Engineer: Which surface of the target, a cyclase or possibly one domain of it, does this nanobody cover?
Target: MEWTGVRYAEGPSVEVRIWIDAPPQRVWAFASDIARMPERSGELQAVEWLDGAVAPARGACFAGHNEHEAFGEWTTVSHVVECEAPRVFGWAVTDPEHPSATWRFSLRERDGGTELTHWMRMGPARSGVSLAIERMPEKEQKIVFVRMRELELGMSATVEAIKALAESGAESGAGADAVTGADADTVTGSERDA
Starting nanobody: EVQLQASGGGLVQAGGSLRLSCAASRSISRFFELGWYRQAPGKQRELVASIYGTFFTEYPDSVKGRFAISRDNAENTVYLQMNSLKPEDTAVYYCNTETYLGEDFWGQGTQVTVSS

Backbone model:
């Protein structure tokens, strides 16, 4: 990712893509199983379905539990806004009408396997990123760029993990790491006061 | 809280090299900004290198091309490689980190003396 000088209000986005030697339905089983695959990059620790939900479905909610050495611990709530197996699984962080971040896995058949695309957009609602910008407004573009690069690395690790699991042929409860980096972006300053 | 300890200073002839280390008491992997500053006697402290995240570096013109900042997240350590040293580089060197909250943490300095 190269420097572009993008600002928070411009809706900064990150996308990673990988080809997986497995059919889309198999890749879907790992990509949509968000509750079993907390990110191992140091932020997301656990995911729990909420309000009686037990599986991915449009309208289902889940909590993400996060840790970061600088921000401490915080929890986010996300709403599944797209769920069309085996093609798309997407969620909005905080409020689906005014999200603090939006996330998606997109799957398409390609070359006898699956092209898995993982994408996210920051904002437009307040998040941990916008709070950092409020404290250091002169550093906005650097804050956004650093977070985009950090998310790109975490998202790349997630799709690599999904690839490894989908290509292994195993029926696995030890799922691929799922990136819910929106959890880090939706945290307000109140968790840092804790 | 982050405690920072700079080391690796010393006496070196002009044209020589030194590598400074800054050990952190906590993981540095998620810090927004890590930096090196220097202060010569009778002068204000000045920035000599910054690294934002793991990859975006900035240097003032006075050291660009001669100094390189790097980080080792596994060792919780930030480095400053100083090459082609000049007597004007003589100073106490300090490491610094800034969080996403705008909080500054400073280490104790290490003396670098460059003789002609």
């Amino acid at each position: 990712m190269e420097w572009t000088g993008v600002r928070y209000a411009e809706g900064p986005s990150v996308e990673v893509r990988i080809w997986i030697d497995a059919p889309p339905q198999r890749v879907w089983a790992f990509a949509s199983d968000i509750a079993r695959m907390p990110e191992r990059s140091g932020e997301l620790q656990a995911v729990e379905w909420l309000d009686g939900a037990v599986a991915p479905a449009r309208g289902a909610c889940f909590a993400g539990h996060n840790e970061h050495e600088a921000f401490g611990e915080w929890t986010t709530v996300s709403h599944v806004v797209e769920c069309e197996a085996p093609r798309v699984f997407g969620w909005a962080v905080t409020d689906p009408e005014h999200p603090s971040a939006t996330w998606r896995f997109s799957l398409r058949e390609r070359d006898g396997g699956t092209e898995l695309t993982h994408w996210m957009r920051m904002g437009p609602a307040r998040s941990g990123v916008s709070l950092a910008i409020e404290r250091m407004p002169e550093k906005e573009q650097k804050i956004v760029f650093v977070r985009m690069r950090e998310l790109e690395l975490g998202m790349s690790a997630t799709v690599e993990a999904i690839k490894a699991l989908a290509e292994s042929g195993a029926e696995s409860g030890a799922g691929a790491d799922a990136v819910t980096g929106a959890d880090a972006d939706t945290v307000t300053g109140s968790e840092r006061d804790a | 809280e982050v405690q920072l300890q700079a080391s690796g200073g010393g006496l070196v002839q002009a044209g020589g090299s030194l590598r400074l280390s800054c050990a952190a008491s906590r993981s540095i992997s998620r810090f927004f900004e890590l930096g090196w500053y220097r202060q010569a006697p009778g002068k204000q402290r000045e920035l000599v290198a910054s690294i934002y995240g793991t990859f975006f570096t900035e240097y003032p013109d006075s050291v660009k091309g001669r100094f390189a900042i790097s980080r080792d997240n596994a060792e919780n350590t930030v480095y400053l490689q100083m090459n082609s040293l000049k007597p004007e580089d003589t100073a106490v060197y300090y490491c610094n980190t800034e969080t996403y909250l705008g909080e500054d943490f400073w280490g104790q300095g290490t003396q670098v003396t460059v003789s002609s």

Analyst: Mainly a helical face, where the target's Ile143, Phe145 and Val146 lie among charged residues such as Lys139 and Lys142, along with nearby Trp3, Glu69 and Phe71. Numbering runs sequentially along each chain rather than by an antibody scheme. Every structure and effect here is computed from a modelled interface, not measured.

Engineer: Tell me plainly whether R30L with F55D helps or harms binding.

Analyst: It harms predicted binding badly, leaving no reliable pose. Arg30 in CDR1 only grazes the target's His68, while Phe55 in CDR2 rests against its Phe145 and Arg149. Replacing that ring with a small charged group seems the likelier cause, but the mutations come together.

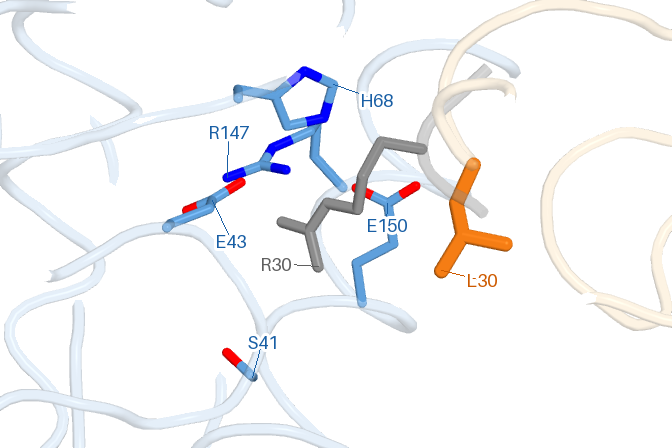
R30L overlaid on the earlier pose near the target's Glu43 and His68, with the old side chain gray, the new orange and target residues blue. Each close-up shows one of several predicted models, with close polar atoms joined by dashes; the text follows the consensus of the predictions, so the two can differ.

Engineer: If the binder carried Y100L, would binding get stronger?

Analyst: No, predicted binding stays about the same. Tyr100 in CDR3 contacts the target's Phe71, Ala132 and Arg147 and hydrogen-bonds to Glu150. Leucine keeps only Phe71 and Ala132, so the hydrogen bond looks dispensable. Tyrosine stays.

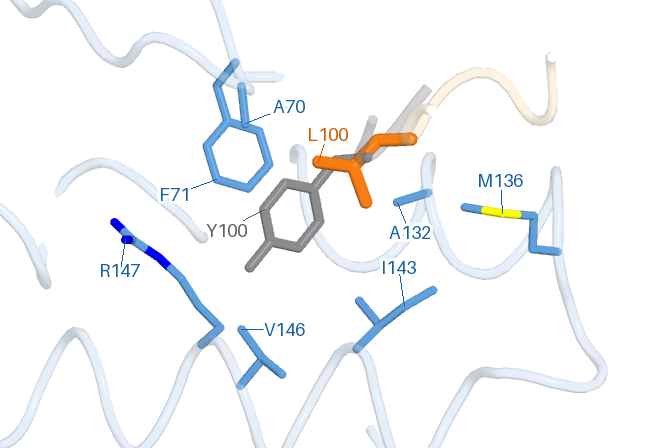
Y100L beside the target's Phe71, Ala132 and Arg147.

Engineer: Could F32G cost the binder some grip?

Analyst: Yes, the modelled grip loosens drastically, and no dependable pose emerges. Phe32 in CDR1 nestles among the target's Met136, Lys139, Lys142, Ile143 and Val146. Glycine has no side chain to fill that space and makes the loop more flexible, so it probably removes an anchor.

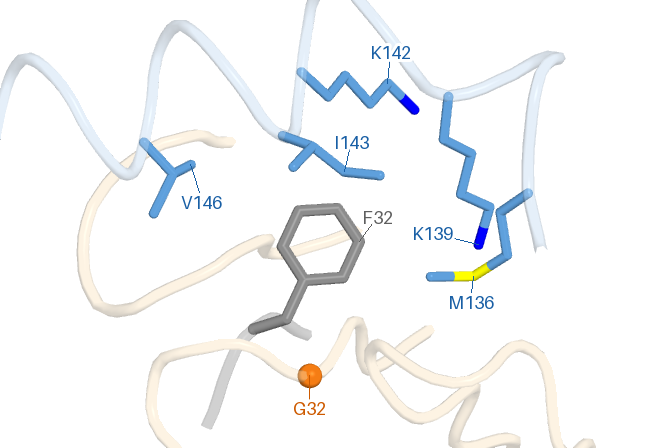
F32G among the target's Met136, Lys142, Ile143 and Val146.

Engineer: What's Y100W likely to do to binding?

Analyst: Likely enhance it. Tryptophan keeps the target's Arg147 and trades tyrosine's other contacts for Ile143 and Val146, while the binder's Arg26 gains a salt bridge to the target's Glu69. The broader ring plausibly covers this hydrophobic patch better than tyrosine or leucine. This candidate becomes the working design.

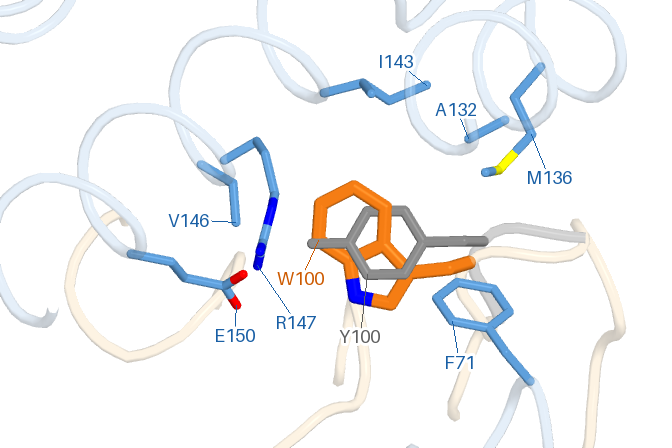
Y100W beside the target's Ile143, Val146 and Arg147.

Engineer: Does the E33D candidate lose or gain affinity against the working design?

Analyst: Neither, by prediction. The shorter acid in CDR1 still forms a salt bridge with the target's Lys139, so either length seems adequate. Elsewhere, the binder's Arg30 picks up the target's Ala70 and its Arg26 loses Glu69. Glu33 stays.

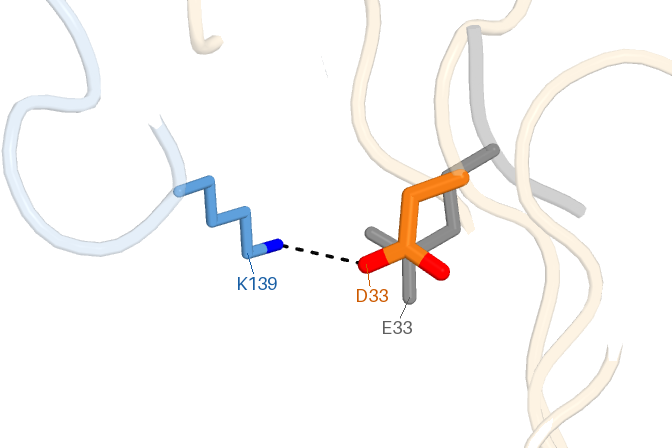
E33D next to the target's Lys139.

Engineer: What does R30H do to affinity?

Analyst: It leaves computed affinity about where it is. In the working design, the binder's Arg30 touches the target's His68 and forms a salt bridge with Glu43. Histidine, shorter and mostly neutral, keeps only His68, suggesting the bridge adds little. Arginine remains.

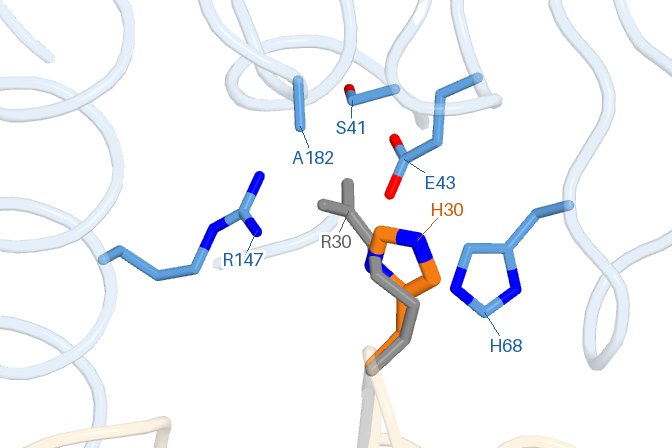
R30H near the target's Glu43 and His68.

Engineer: Does S27T help or harm?

Analyst: Neither, really, in the prediction. Ser27 in CDR1 has no consistent contact at this stage, and the slightly bulkier threonine just brushes the target's Glu69. The pose moves and the binder's Arg26 loses its salt bridge, with no clear penalty. Serine is kept.

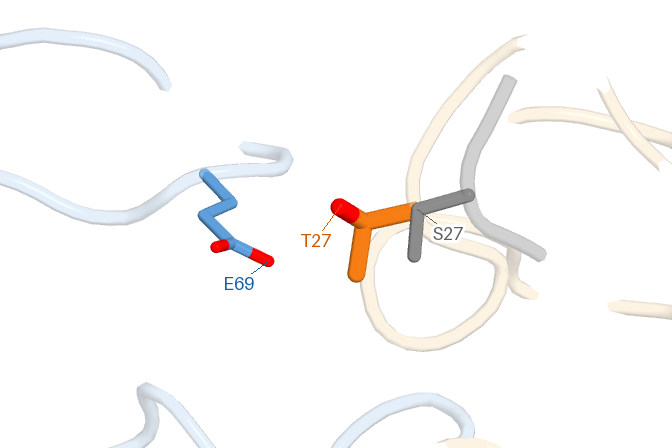
S27T near the target's Glu69.

Engineer: Would binding get stronger with E98R?

Analyst: Yes, it is predicted to strengthen. Glu98 in CDR3 lies against the target's Met136 and pairs with Lys139. Arginine keeps Met136 and pairs with Glu138 instead, despite sitting near the positive Lys139. The binder's Tyr52 also gains packing and a hydrogen bond with Lys139, and its Glu58 packs against the target's Lys142. Together these may outweigh the repulsion. E98R joins the working design.

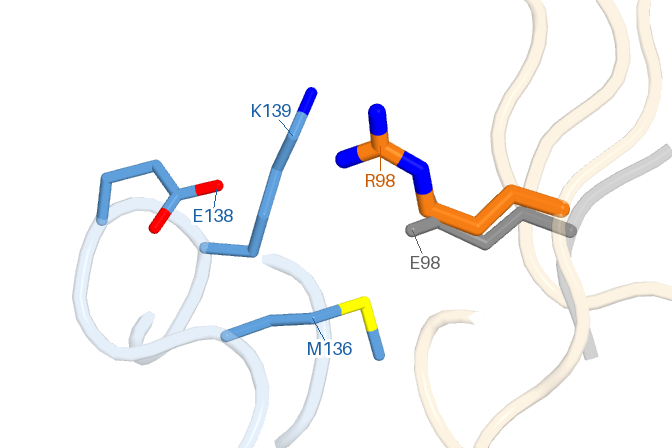
E98R beside the target's Met136, Glu138 and Lys139.

Engineer: Could T54G with F56L weaken the grip?

Analyst: No, the modelled grip tightens. Both sit in CDR2, where position 54 makes no lasting contact either way. Leucine keeps Phe56's contacts with the target's Trp3 and Lys142 and adds Phe145. The binder's Phe55 leaves Phe145 and gains Val146, Glu150 and Leu153, while its Tyr52 stops packing against Lys139. A flexible glycine and a smaller side chain may let the loop settle, though neither can be credited alone. Both carry forward.

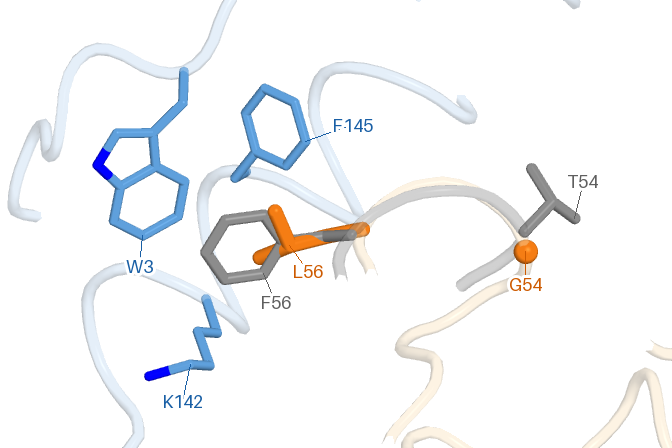
T54G and F56L with the target's Trp3, Lys142 and Phe145.

Engineer: What's L101I likely to do?

Analyst: Likely nothing to binding. Leu101 in CDR3 touches the target's Leu131, whereas isoleucine, equally hydrophobic but differently branched, meets Phe71 and Arg135. The exchange looks even, and leucine stays.

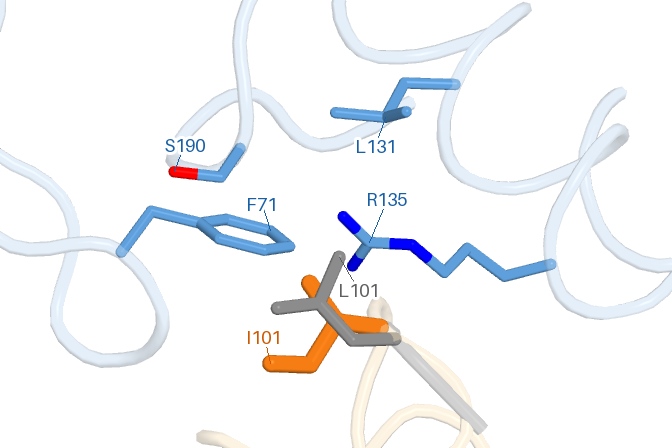
L101I near the target's Phe71, Leu131 and Arg135.

Engineer: Does the F55Y candidate lose or gain affinity?

Analyst: Neither gain nor loss is predicted. Tyrosine holds the target's Arg149 and Leu153 but gives up Val146 and Glu150. Keeping an aromatic ring may be enough here, with no evident benefit from the hydroxyl. Phe55 remains.

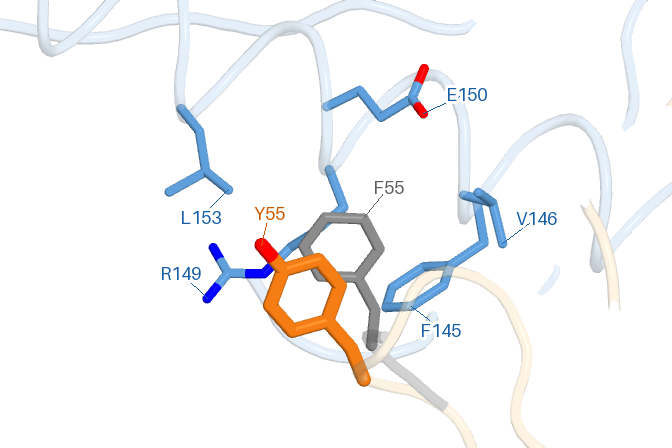
F55Y against the target's Val146, Arg149, Glu150 and Leu153.

Engineer: What does S27E do to affinity?

Analyst: It leaves predicted affinity essentially alone. The binder's Ser27 now hydrogen-bonds to the target's Glu69, which glutamate hardly reaches. Two acids would repel, but so glancing an approach may cost little. The mutation is not kept.

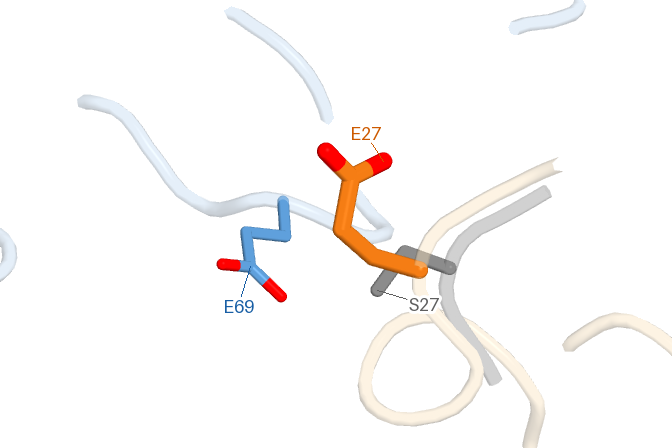
S27E near the target's Glu69.

Engineer: Does S27H help or harm?

Analyst: Neither, as modelled. Histidine leans on the target's Glu69 in place of serine's hydrogen bond. With threonine and glutamate also tolerated, this position appears peripheral, and serine stays.

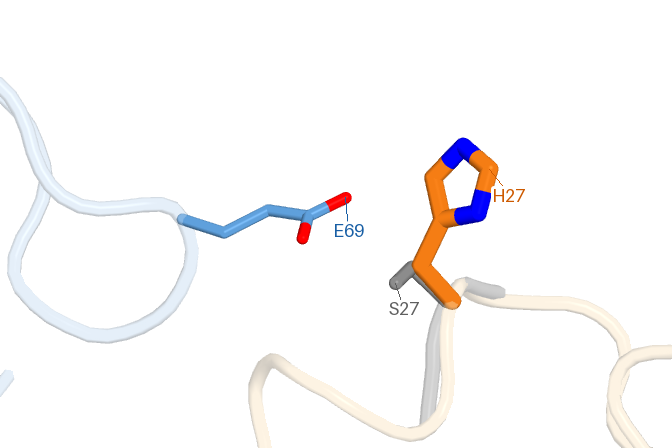
S27H beside the target's Glu69.

Engineer: If the binder carried L56I and E58K, would it bind more strongly?

Analyst: No, predicted binding weakens sharply, with no trustworthy pose. In CDR2, Leu56 fits against the target's Trp3, Lys142 and Phe145, and Glu58 forms a salt bridge with Lys142. Lysine would turn that attraction into repulsion, and isoleucine's branching may fit poorly. Either or both could be responsible, and neither is kept.

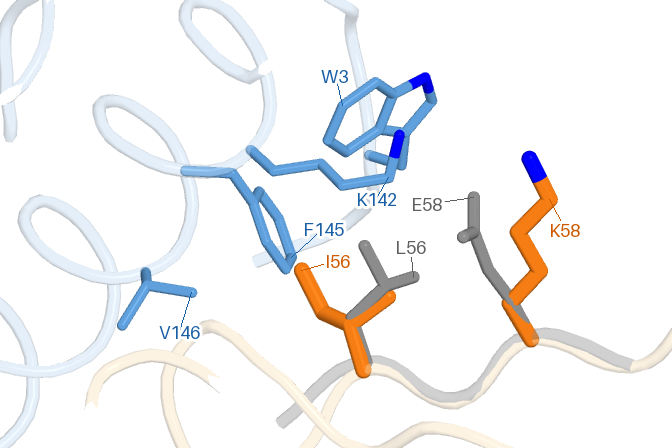
L56I and E58K overlaid on the earlier pose by the target's Trp3, Lys142 and Phe145.

Engineer: Could L34S with L101F cost some grip?

Analyst: No, the computed grip stays much as before. Position 34 in CDR1 makes no stable target contact with either residue. In CDR3, phenylalanine keeps the target's Leu131 and adds Phe71, Ala132 and Arg135. The contacts don't explain why this brings no gain, though L34S could mask one. The working design is unchanged.

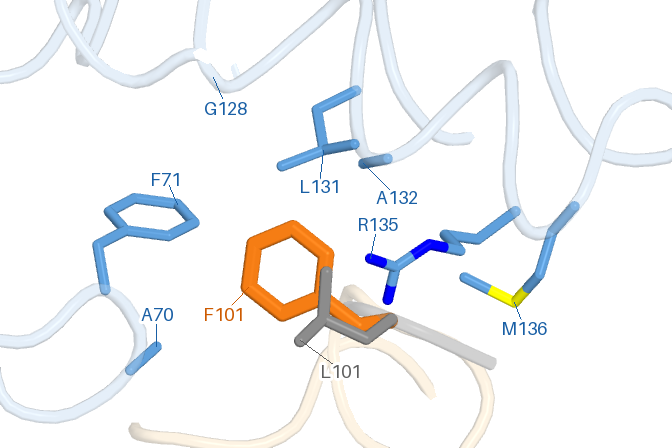
L101F among the target's Phe71, Leu131, Ala132 and Arg135.

Engineer: Which design comes out best?

Analyst: The one carrying T54G, F56L, E98R and Y100W, which has a confidently modelled interface and far better predicted binding than the start.
Final nanobody: EVQLQASGGGLVQAGGSLRLSCAASRSISRFFELGWYRQAPGKQRELVASIYGGFLTEYPDSVKGRFAISRDNAENTVYLQMNSLKPEDTAVYYCNTRTWLGEDFWGQGTQVTVSS

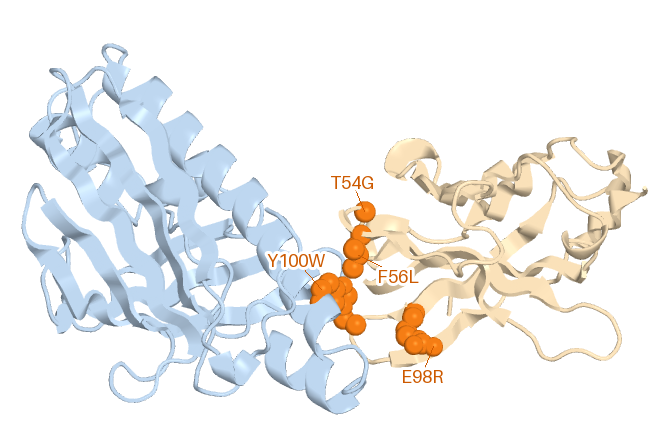
The final complex, with the target pale blue, the binder pale orange and side chains that differ from the start as orange spheres.

Engineer: So what does this target want from a binder?

Analyst: The predictions favor hydrophobic coverage of its helical face. That means the binder's Phe32 against the target's Met136, Ile143 and Val146, and tryptophan at 100 reaching Phe71, Ile143, Val146 and Arg147. In CDR2, they favor an aromatic at 55 by the target's Arg149 and Leu153, and Leu56, paired with Gly54, by its Trp3 and Phe145.

Around that core, the favored designs keep acids at binder positions 33 and 58, facing the target's Lys139 and Lys142. Arginine is preferred to glutamate at 98, although its bridge to the target's Glu138 is absent from the final model. Binder positions 27, 30 and 101 tolerate some variation without predicted gain.

The clearest thing to avoid is stripping away the binder's Phe32 ring. An acid at 55 or a positive charge at 58 also looks risky, though each appears only alongside another mutation.